# Recognizing a mixed surface on an HxlR-type protein

A surface that mingles opposite charges, hydroxyl groups and aromatic rings poses a chemical problem: a partner must cover the nonpolar atoms while repaying the polar ones for the water they lose. Here that surface belongs to a bacterial HTH hxlR-type domain-containing protein, and the partner is a 65-residue minibinder.

Target sequence: MPRRTESSKPKSGGPASRRSPCPVACALDLFGDRWTLLVIRDLFLGKTRFKDFCAAPEGIPTNLLSDRLERLSEGGLISRVPLEGGKRFGYELTKKGEALKPVLLAMMEWGLRWEEGTRADLWNRN

Starting binder: QLDPNNATDDEKEDIHFFLNQQLIEAKAAGDKKEARFAKKLLNAFLKAYDAGDSAEIVKIIRAAQ

Predicted complex (target, then binder):
């Protein structure tokens, strides 16, 4: 039985302008820059507020941080959480965002192995 | 109620959250004019934040409300 299978093309109603259906490419569209995974790192370390992320040692410019928080929210990686009984708001990882923990650990392991002079001080402060 | 010439660190965080939410909501609604306005306010806030200009921050949030 010959089959002309319907190709699994990106849906016109799905996330706009995907470059390809490759899962690595799709992931990079969410966090494939110099800053986004560092914000995620700090969320795993318990940071929740804009000021906390600004204080990161890499010196994230405030305009880029603001843009990354916006993109992370839109991508479903972080959500807003009420703090202090609802008087304030911060950010927390969603289930989708929490699933990045093994990715960050693999990057850290690679960096410790292959990039001289790196240390895990900032990440291992649990 | 904000002091007309000063915002505390916690108030600055609350203001950033509010302005960022305004932008996200305008984009989700497809309101390009409102999204441009919200982005302009957010950028002005970030400039004032970097400069430590609390009076300008208070002015910006009052314009956003």
């Amino acid at each position: 039985m010959p089959r002309r299978t319907e190709s699994s093309k990106p849906k016109s109603g799905g996330p706009a302008s995907r470059r390809s259906p490759c899962p690595v490419a799709c992931a990079l569209d969410l966090f494939g820059d110099r800053w986004t995974l560092l914000v995620i790192r700090d969320l795993f370390l318990g940071k929740t507020r804009f000021k906390d992320f600004c204080a990161a040692p890499e010196g994230i410019p405030t305009n880029l941080l603001s843009d990354r928080l916006e993109r992370l929210s839109e991508g479903g990686l972080i959500s807003r959480v009420p703090l202090e009984g609802g008087k304030r708001f911060g950010y927390e990882l969603t289930k989708k965002g929490e699933a990045l923990k093994p990715v960050l650990l693999a990057m850290m392991e690679w960096g410790l192995r292959w990039e001289e002079g790196t240390r895990a001080d900032l990440w291992n402060r649990n | 109620q904000l002091d007309p010439n000063n915002a505390t660190d916690d108030e600055k965080e609350d203001i950033h959250f509010f302005l960022n939410q305004q932008l996200i909501e305008a984009k989700a609604a497809g309101d390009k004019k409102e999204a441009r306005f919200a982005k302009k306010l957010l950028n002005a806030f970030l400039k004032a934040y970097d400069a430590g200009d609390s009076a300008e921050i208070v002015k910006i949030i009052r314009a956003a409300q």

All structures and binding effects here are model predictions, and experiments might show otherwise. Each round mutates the reference, the best binder so far, and only an improvement replaces it.

## The flanks and the strand edge

In round 1, p.Asp10Trp + p.Leu46Trp is a large predicted loss for binding. On binder helix 1, Asp10 forms a salt bridge with target Arg88; on helix 2, Leu46 rests against target Phe50, Thr62, Asn63 and Ser66. The variant cannot be placed reliably, and lost charge, added bulk or both could be responsible.

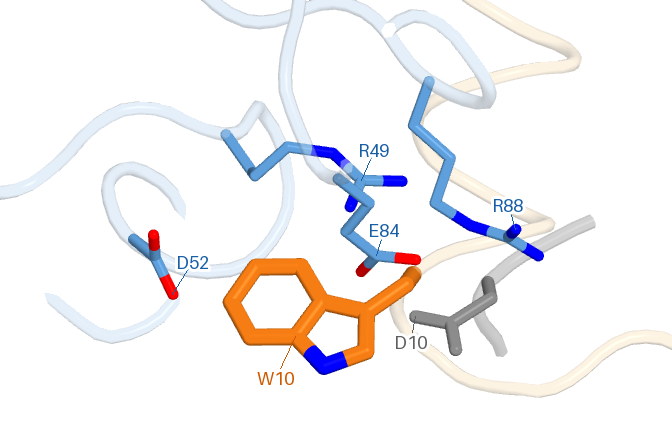
p.Asp10Trp overlaid on the reference pose, with the old side chain gray, the new one orange, and target Arg49, Asp52, Glu84 and Arg88 blue. Throughout, dashed lines are the polar contacts of just the one model drawn; the text counts only contacts that most of the models share.

Round 2 evaluates p.Gln21Trp, and the result is a tighter predicted binder than the reference. Binder Gln21, on helix 1, has no lasting contact, whereas tryptophan reaches target Ser73 and the strand residues Ser79 and Arg80. Binder Phe17 also gains target Gly90. The broad indole probably covers otherwise unused surface, and it is carried forward.

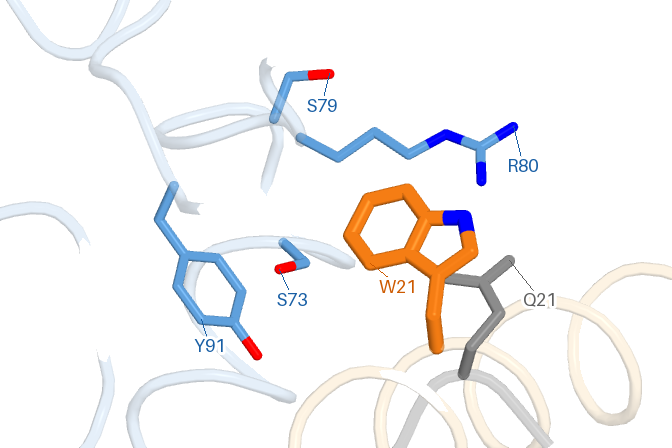
p.Gln21Trp beside target Ser73, Ser79, Arg80 and Tyr91.

Following p.Asp50Leu in round 3, the binder is expected to hold much less tightly. Its Asp50, on helix 2, hydrogen-bonds to target Thr62. Leucine only grazes that threonine, and binder Leu46 loses it too, suggesting that the polar bond seats this part of the helix.

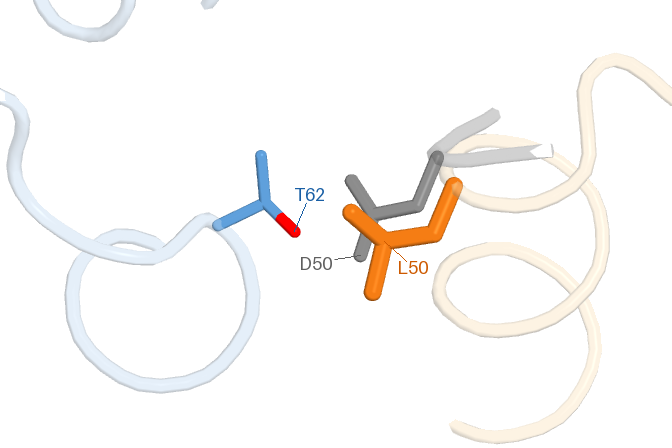
p.Asp50Leu beside target Thr62.

## Around the target's aromatic rings

In round 4, p.Asp10Tyr + p.His16Met is a large computed loss. In the reference, binder Asp10 pairs with target Arg49 and Arg88, while binder His16 lies against target Phe50 and hydrogen-bonds to Ser66. Tyrosine lacks the charge and methionine hydrogen-bonds poorly, so either might explain why no dependable pose emerges.

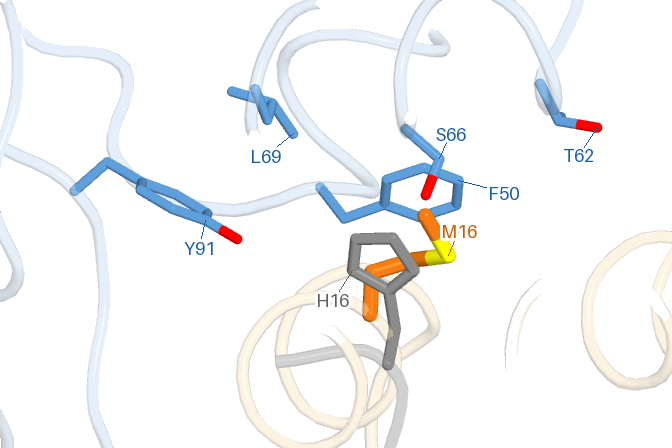
p.His16Met overlaid on the reference pose near target Phe50, Ser66 and Tyr91.

Round 5 tests p.His16Ser + p.Tyr49Arg, giving a far looser binder in the model. Binder His16 and Tyr49 both meet target Phe50, and the tyrosine also touches target Thr62. Removing these rings plausibly uncovers the phenylalanine, although the variant's placement is uncertain and the mutations cannot be separated.

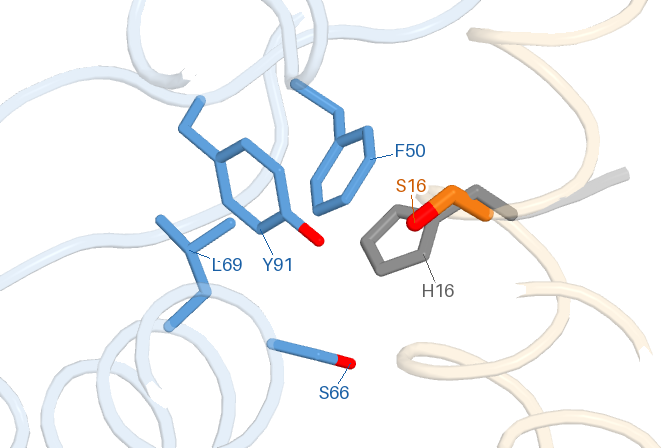
p.His16Ser overlaid on the reference pose near target Phe50, Ser66 and Leu69.

With p.Phe17Ser + p.Ile24Phe in round 6, binding is predicted to be much weaker. Binder Phe17 lies across target Arg80, Phe89, Gly90 and Tyr91, and binder Ile24 meets target Glu70 and Ser73. Serine may leave a gap, or phenylalanine may crowd the target helix; there is no trustworthy pose to decide.

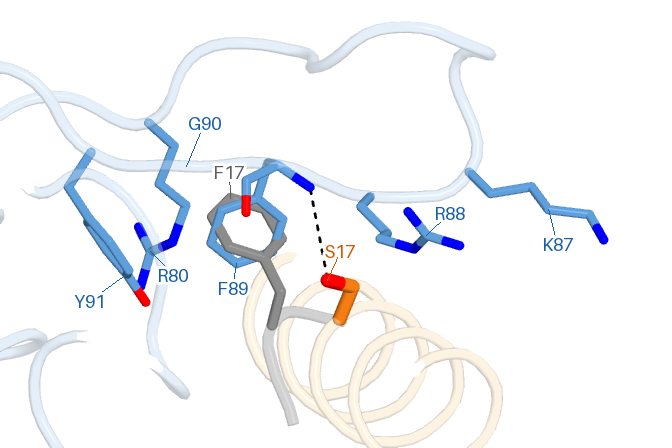
p.Phe17Ser beside target Arg80, Phe89, Gly90 and Tyr91.

## The acidic helix and its neighbors

In round 7, p.Lys27Arg is a predicted loss for binding. Both lysine and arginine reach from binder helix 1 to form salt bridges with target Glu70 and Glu74, so the contacts do not explain the difference.

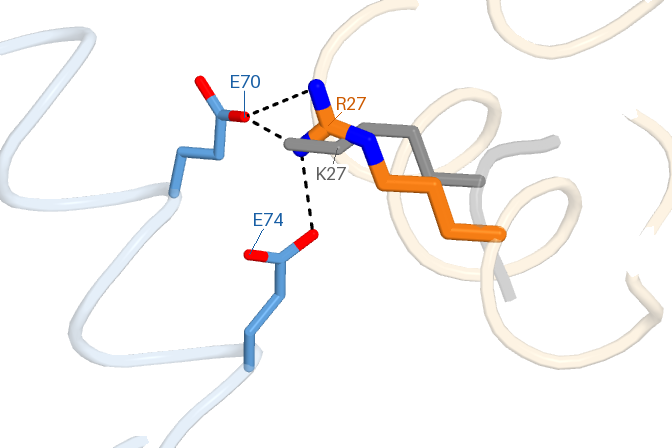
p.Lys27Arg beside target Glu70 and Glu74.

Round 8 examines p.Tyr49Asp, and the modelled binder is far looser, with no well-defined placement. Binder Tyr49 covers target Phe50 and Thr62. A short carboxylate is a poor partner for a phenyl ring, so the loss of aromatic contact is a likely cause.

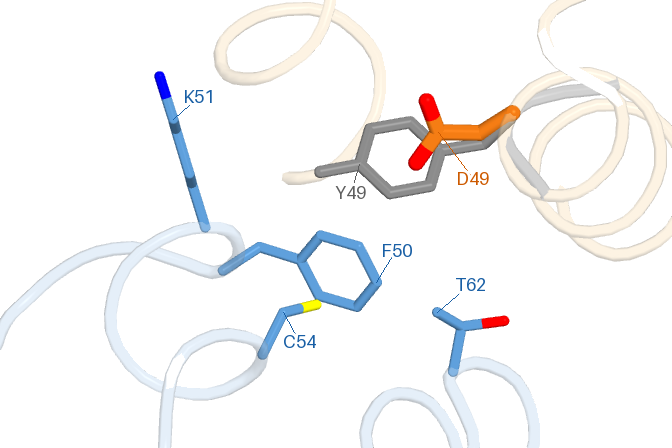
p.Tyr49Asp overlaid on the reference pose near target Phe50, Cys54 and Thr62.

Following p.Asn20Leu + p.Lys39Arg in round 9, the binder is expected to bind more tightly. Binder Asn20 touches target Glu70 and hydrogen-bonds to Tyr91; leucine gives up that bond but nestles against both residues and target Leu69. Binder position 39 keeps its salt bridge to target Glu70, while binder Glu13 and Glu25 gain bridges to target Arg49 and Arg80, respectively. Better nonpolar fit may contribute, but neither mutation is isolated. Both enter the reference.

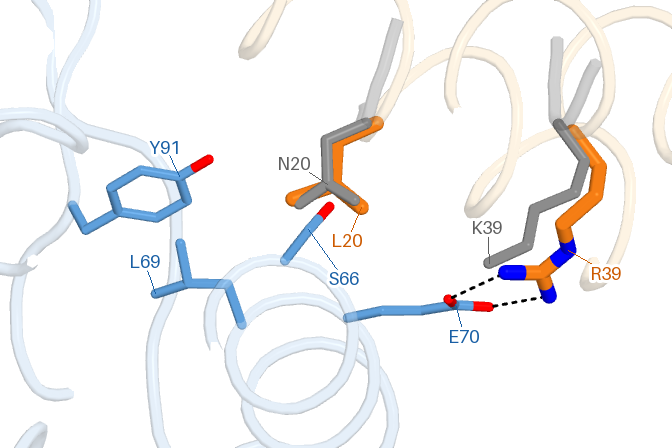
p.Asn20Leu + p.Lys39Arg beside target Ser66, Leu69, Glu70 and Tyr91.

In round 10, p.Leu42Phe is a computed loss. The ring, on binder helix 2, presses against target Ser66, which leucine only brushes. However, binder Glu13 loses its bridge to target Arg49, and binder Leu20 and Ile24 part from target Tyr91 and Glu74, respectively. The added bulk may displace helix 1.

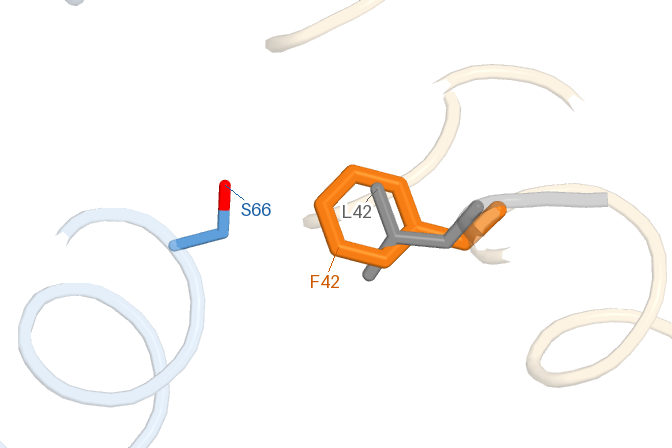
p.Leu42Phe beside target Ser66.

Round 11 evaluates p.Lys27Tyr, which yields a much looser predicted binder. The lysine's salt bridges to target Glu70 and Glu74 give way to glancing contact. A neutral ring apparently cannot replace a positive charge beside these carboxylates.

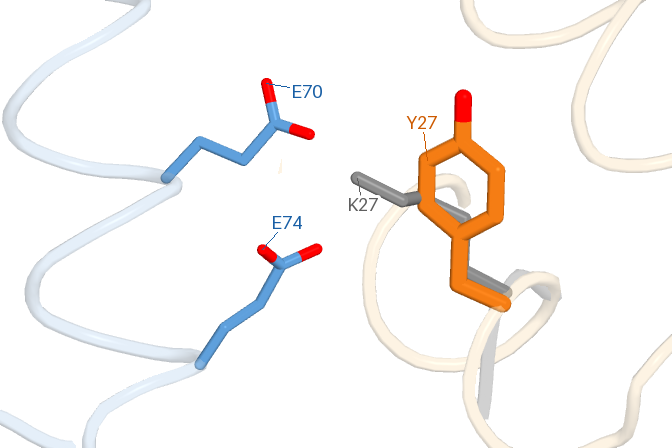
p.Lys27Tyr beside target Glu70 and Glu74.

After p.Glu13Pro + p.Leu20Tyr in round 12, predicted binding falls sharply. Binder Glu13 pairs with target Arg49 and hydrogen-bonds to the backbone of Phe50 and Lys51, while binder Leu20 fits against target Leu69, Glu70 and Tyr91. Proline could distort helix 1 and tyrosine could crowd its site, but the variant has no credible pose to inspect.

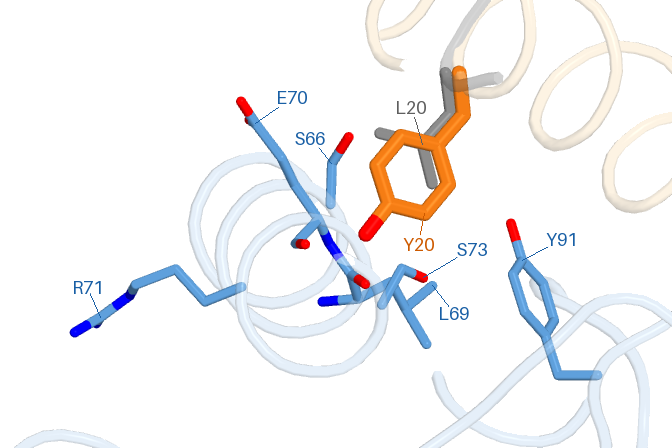
p.Leu20Tyr overlaid on the reference pose near target Leu69, Glu70 and Tyr91.

In round 13, p.Leu20Tyr alone is a large modelled loss. Tyrosine keeps target Leu69 and Tyr91, leaves Glu70 and hydrogen-bonds to Ser73, and binder His16 gains a bond to target Tyr91. Yet binder Trp21 loses target Ser73, and binder Glu25 its bridge to target Arg80. The larger ring seems to disturb more than the new bonds repay.

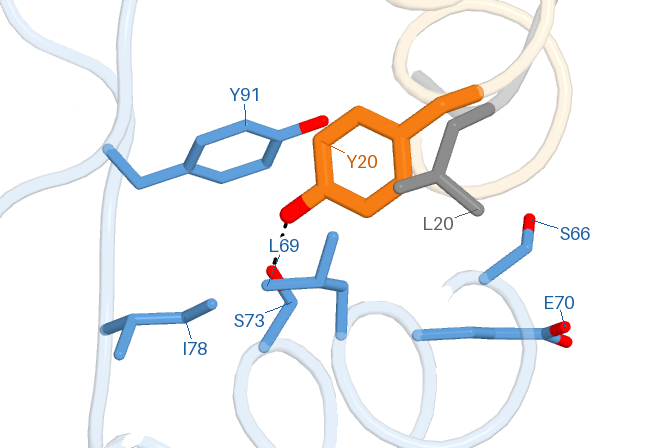
p.Leu20Tyr beside target Leu69, Glu70, Ser73 and Tyr91.

## The basic patch and adjoining strands

Round 14 tests p.Glu13Ser, and the result is a tighter computed binder. Serine gives up target Phe50 and the salt bridge to Arg49, but still touches that arginine and hydrogen-bonds to the target's Lys51 backbone. Binder Asp10 gains a backbone hydrogen bond to target Arg49 and a bridge to Lys51, and binder Phe45 reaches target Phe50, although binder Glu25 loses target Arg80. A small polar residue may let its neighbors settle closer. The serine is kept.

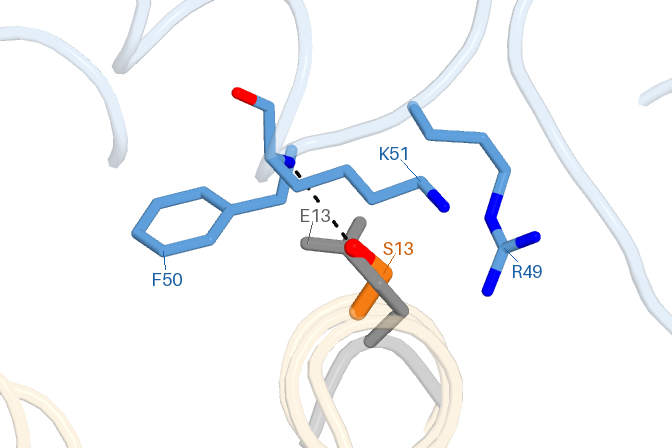
p.Glu13Ser beside target Arg49, Phe50 and Lys51.

Following p.Phe17Glu + p.Trp21Gln in round 15, the binder is predicted to bind about as tightly as the reference, which stays. Glutamate keeps target Arg80 and Phe89, loses Gly90 and Tyr91, and adds a salt bridge to Arg80; glutamine touches only that arginine. Binder Leu20, Ile24 and Phe45 also shed contacts. The new ion pair may offset the smaller contact surface.

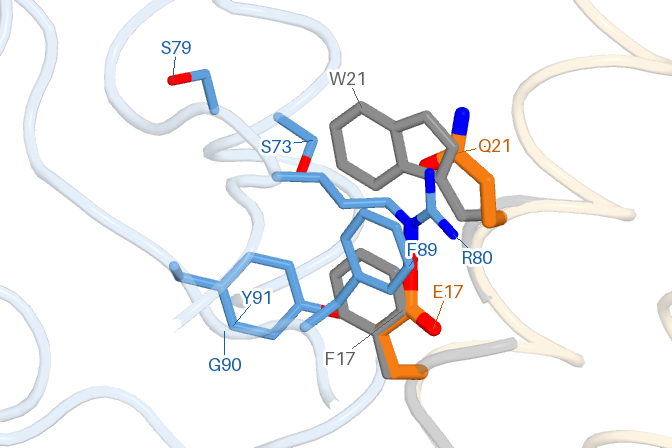
p.Phe17Glu + p.Trp21Gln beside target Ser73, Arg80, Phe89 and Tyr91.

In round 16, p.Asp14Trp is a large predicted loss. Binder Asp14 bridges target Arg49 and Arg88, and the tryptophan variant finds no convincing placement. These arginines probably need a compact anion, though charge and size change together here.

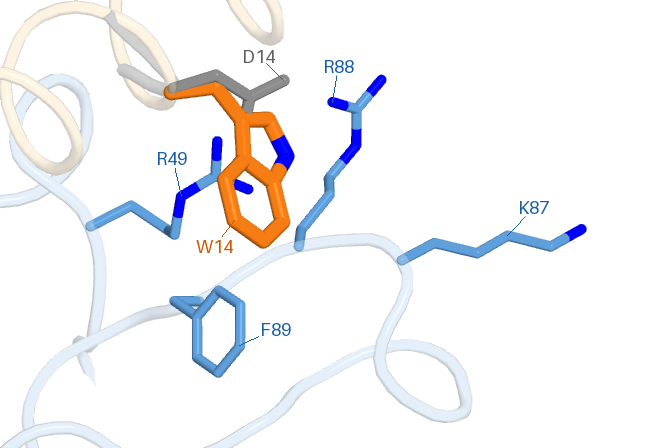
p.Asp14Trp overlaid on the reference pose near target Arg49 and Arg88.

Round 17 examines p.Phe17Trp + p.Phe45Leu, giving a looser modelled binder. Tryptophan retains the strand contacts of binder Phe17 and hydrogen-bonds to the target backbone at Gly90, as binder Asp14 now does at target Phe89. However, binder positions 45 and 46 both lose target Phe50, which may outweigh those additions.

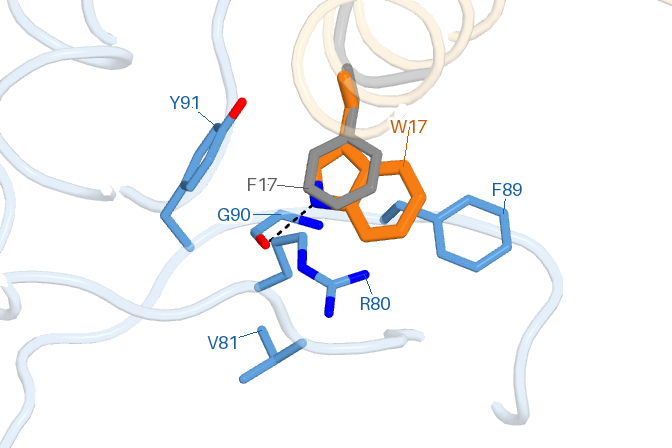
p.Phe17Trp beside target Arg80, Phe89, Gly90 and Tyr91.

With p.Asp14Leu + p.Arg39Leu in round 18, the binder is expected to bind far less tightly. Leucine can reproduce neither the bridges from binder Asp14 to target Arg49 and Arg88 nor that from binder Arg39 to target Glu70. No reliable pose remains, and either lost charge could matter.

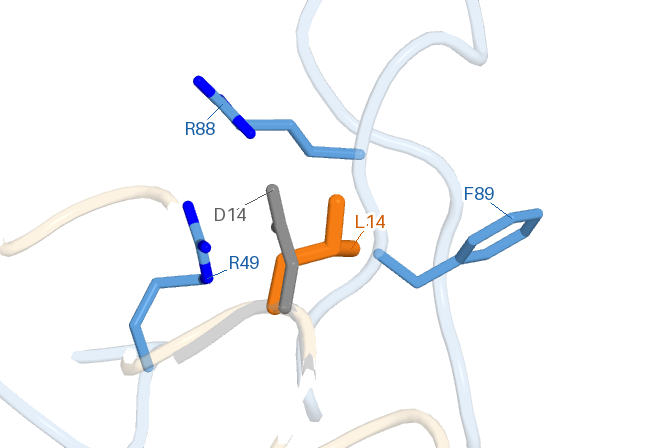
p.Asp14Leu overlaid on the reference pose near target Arg49, Arg88 and Phe89.

## The whole interface

The best design carries p.Glu13Ser + p.Asn20Leu + p.Gln21Trp + p.Lys39Arg and is predicted to bind far better than the start, with a confidently modelled interface.

Final binder: QLDPNNATDDEKSDIHFFLLWQLIEAKAAGDKKEARFARKLLNAFLKAYDAGDSAEIVKIIRAAQ

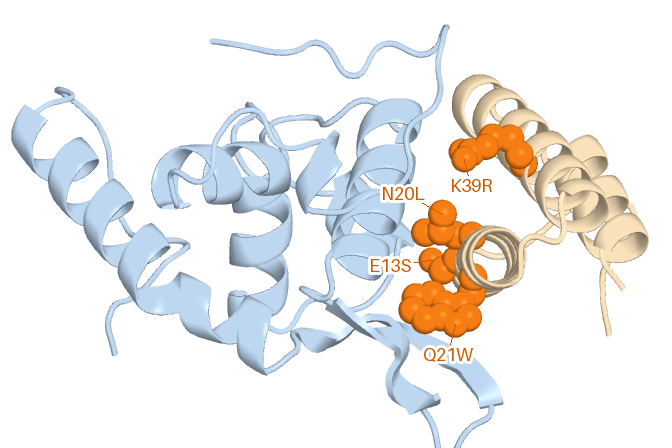
The final complex, with the target pale blue, the binder pale orange and side chains that differ from the start as orange spheres.

The predictions favor complementary charges at opposite ends of the site. Binder Asp10 and Asp14 face the target's basic patch of Arg49, Lys51 and Arg88, with a small serine at binder position 13. Binder Lys27 and Arg39 face the acidic patch of target Glu70 and Glu74, with lysine preferred to arginine at 27.

Between these patches, the favored side chains are nonpolar and sized to fit: binder Leu20 against target Leu69 and Tyr91, and binder Phe17 and Trp21 over the strands, although glutamate and glutamine together do about as well as that aromatic pair. Binder His16, Phe45, Leu46 and Tyr49 surround target Phe50, while binder Asp50 hydrogen-bonds to target Thr62.

The predictions disfavor binders that replace the charges at 14, 27 or 50 with aromatic or aliphatic groups, put an acid at 49, or add rings at 20 or 42, where new local contacts come at the expense of others.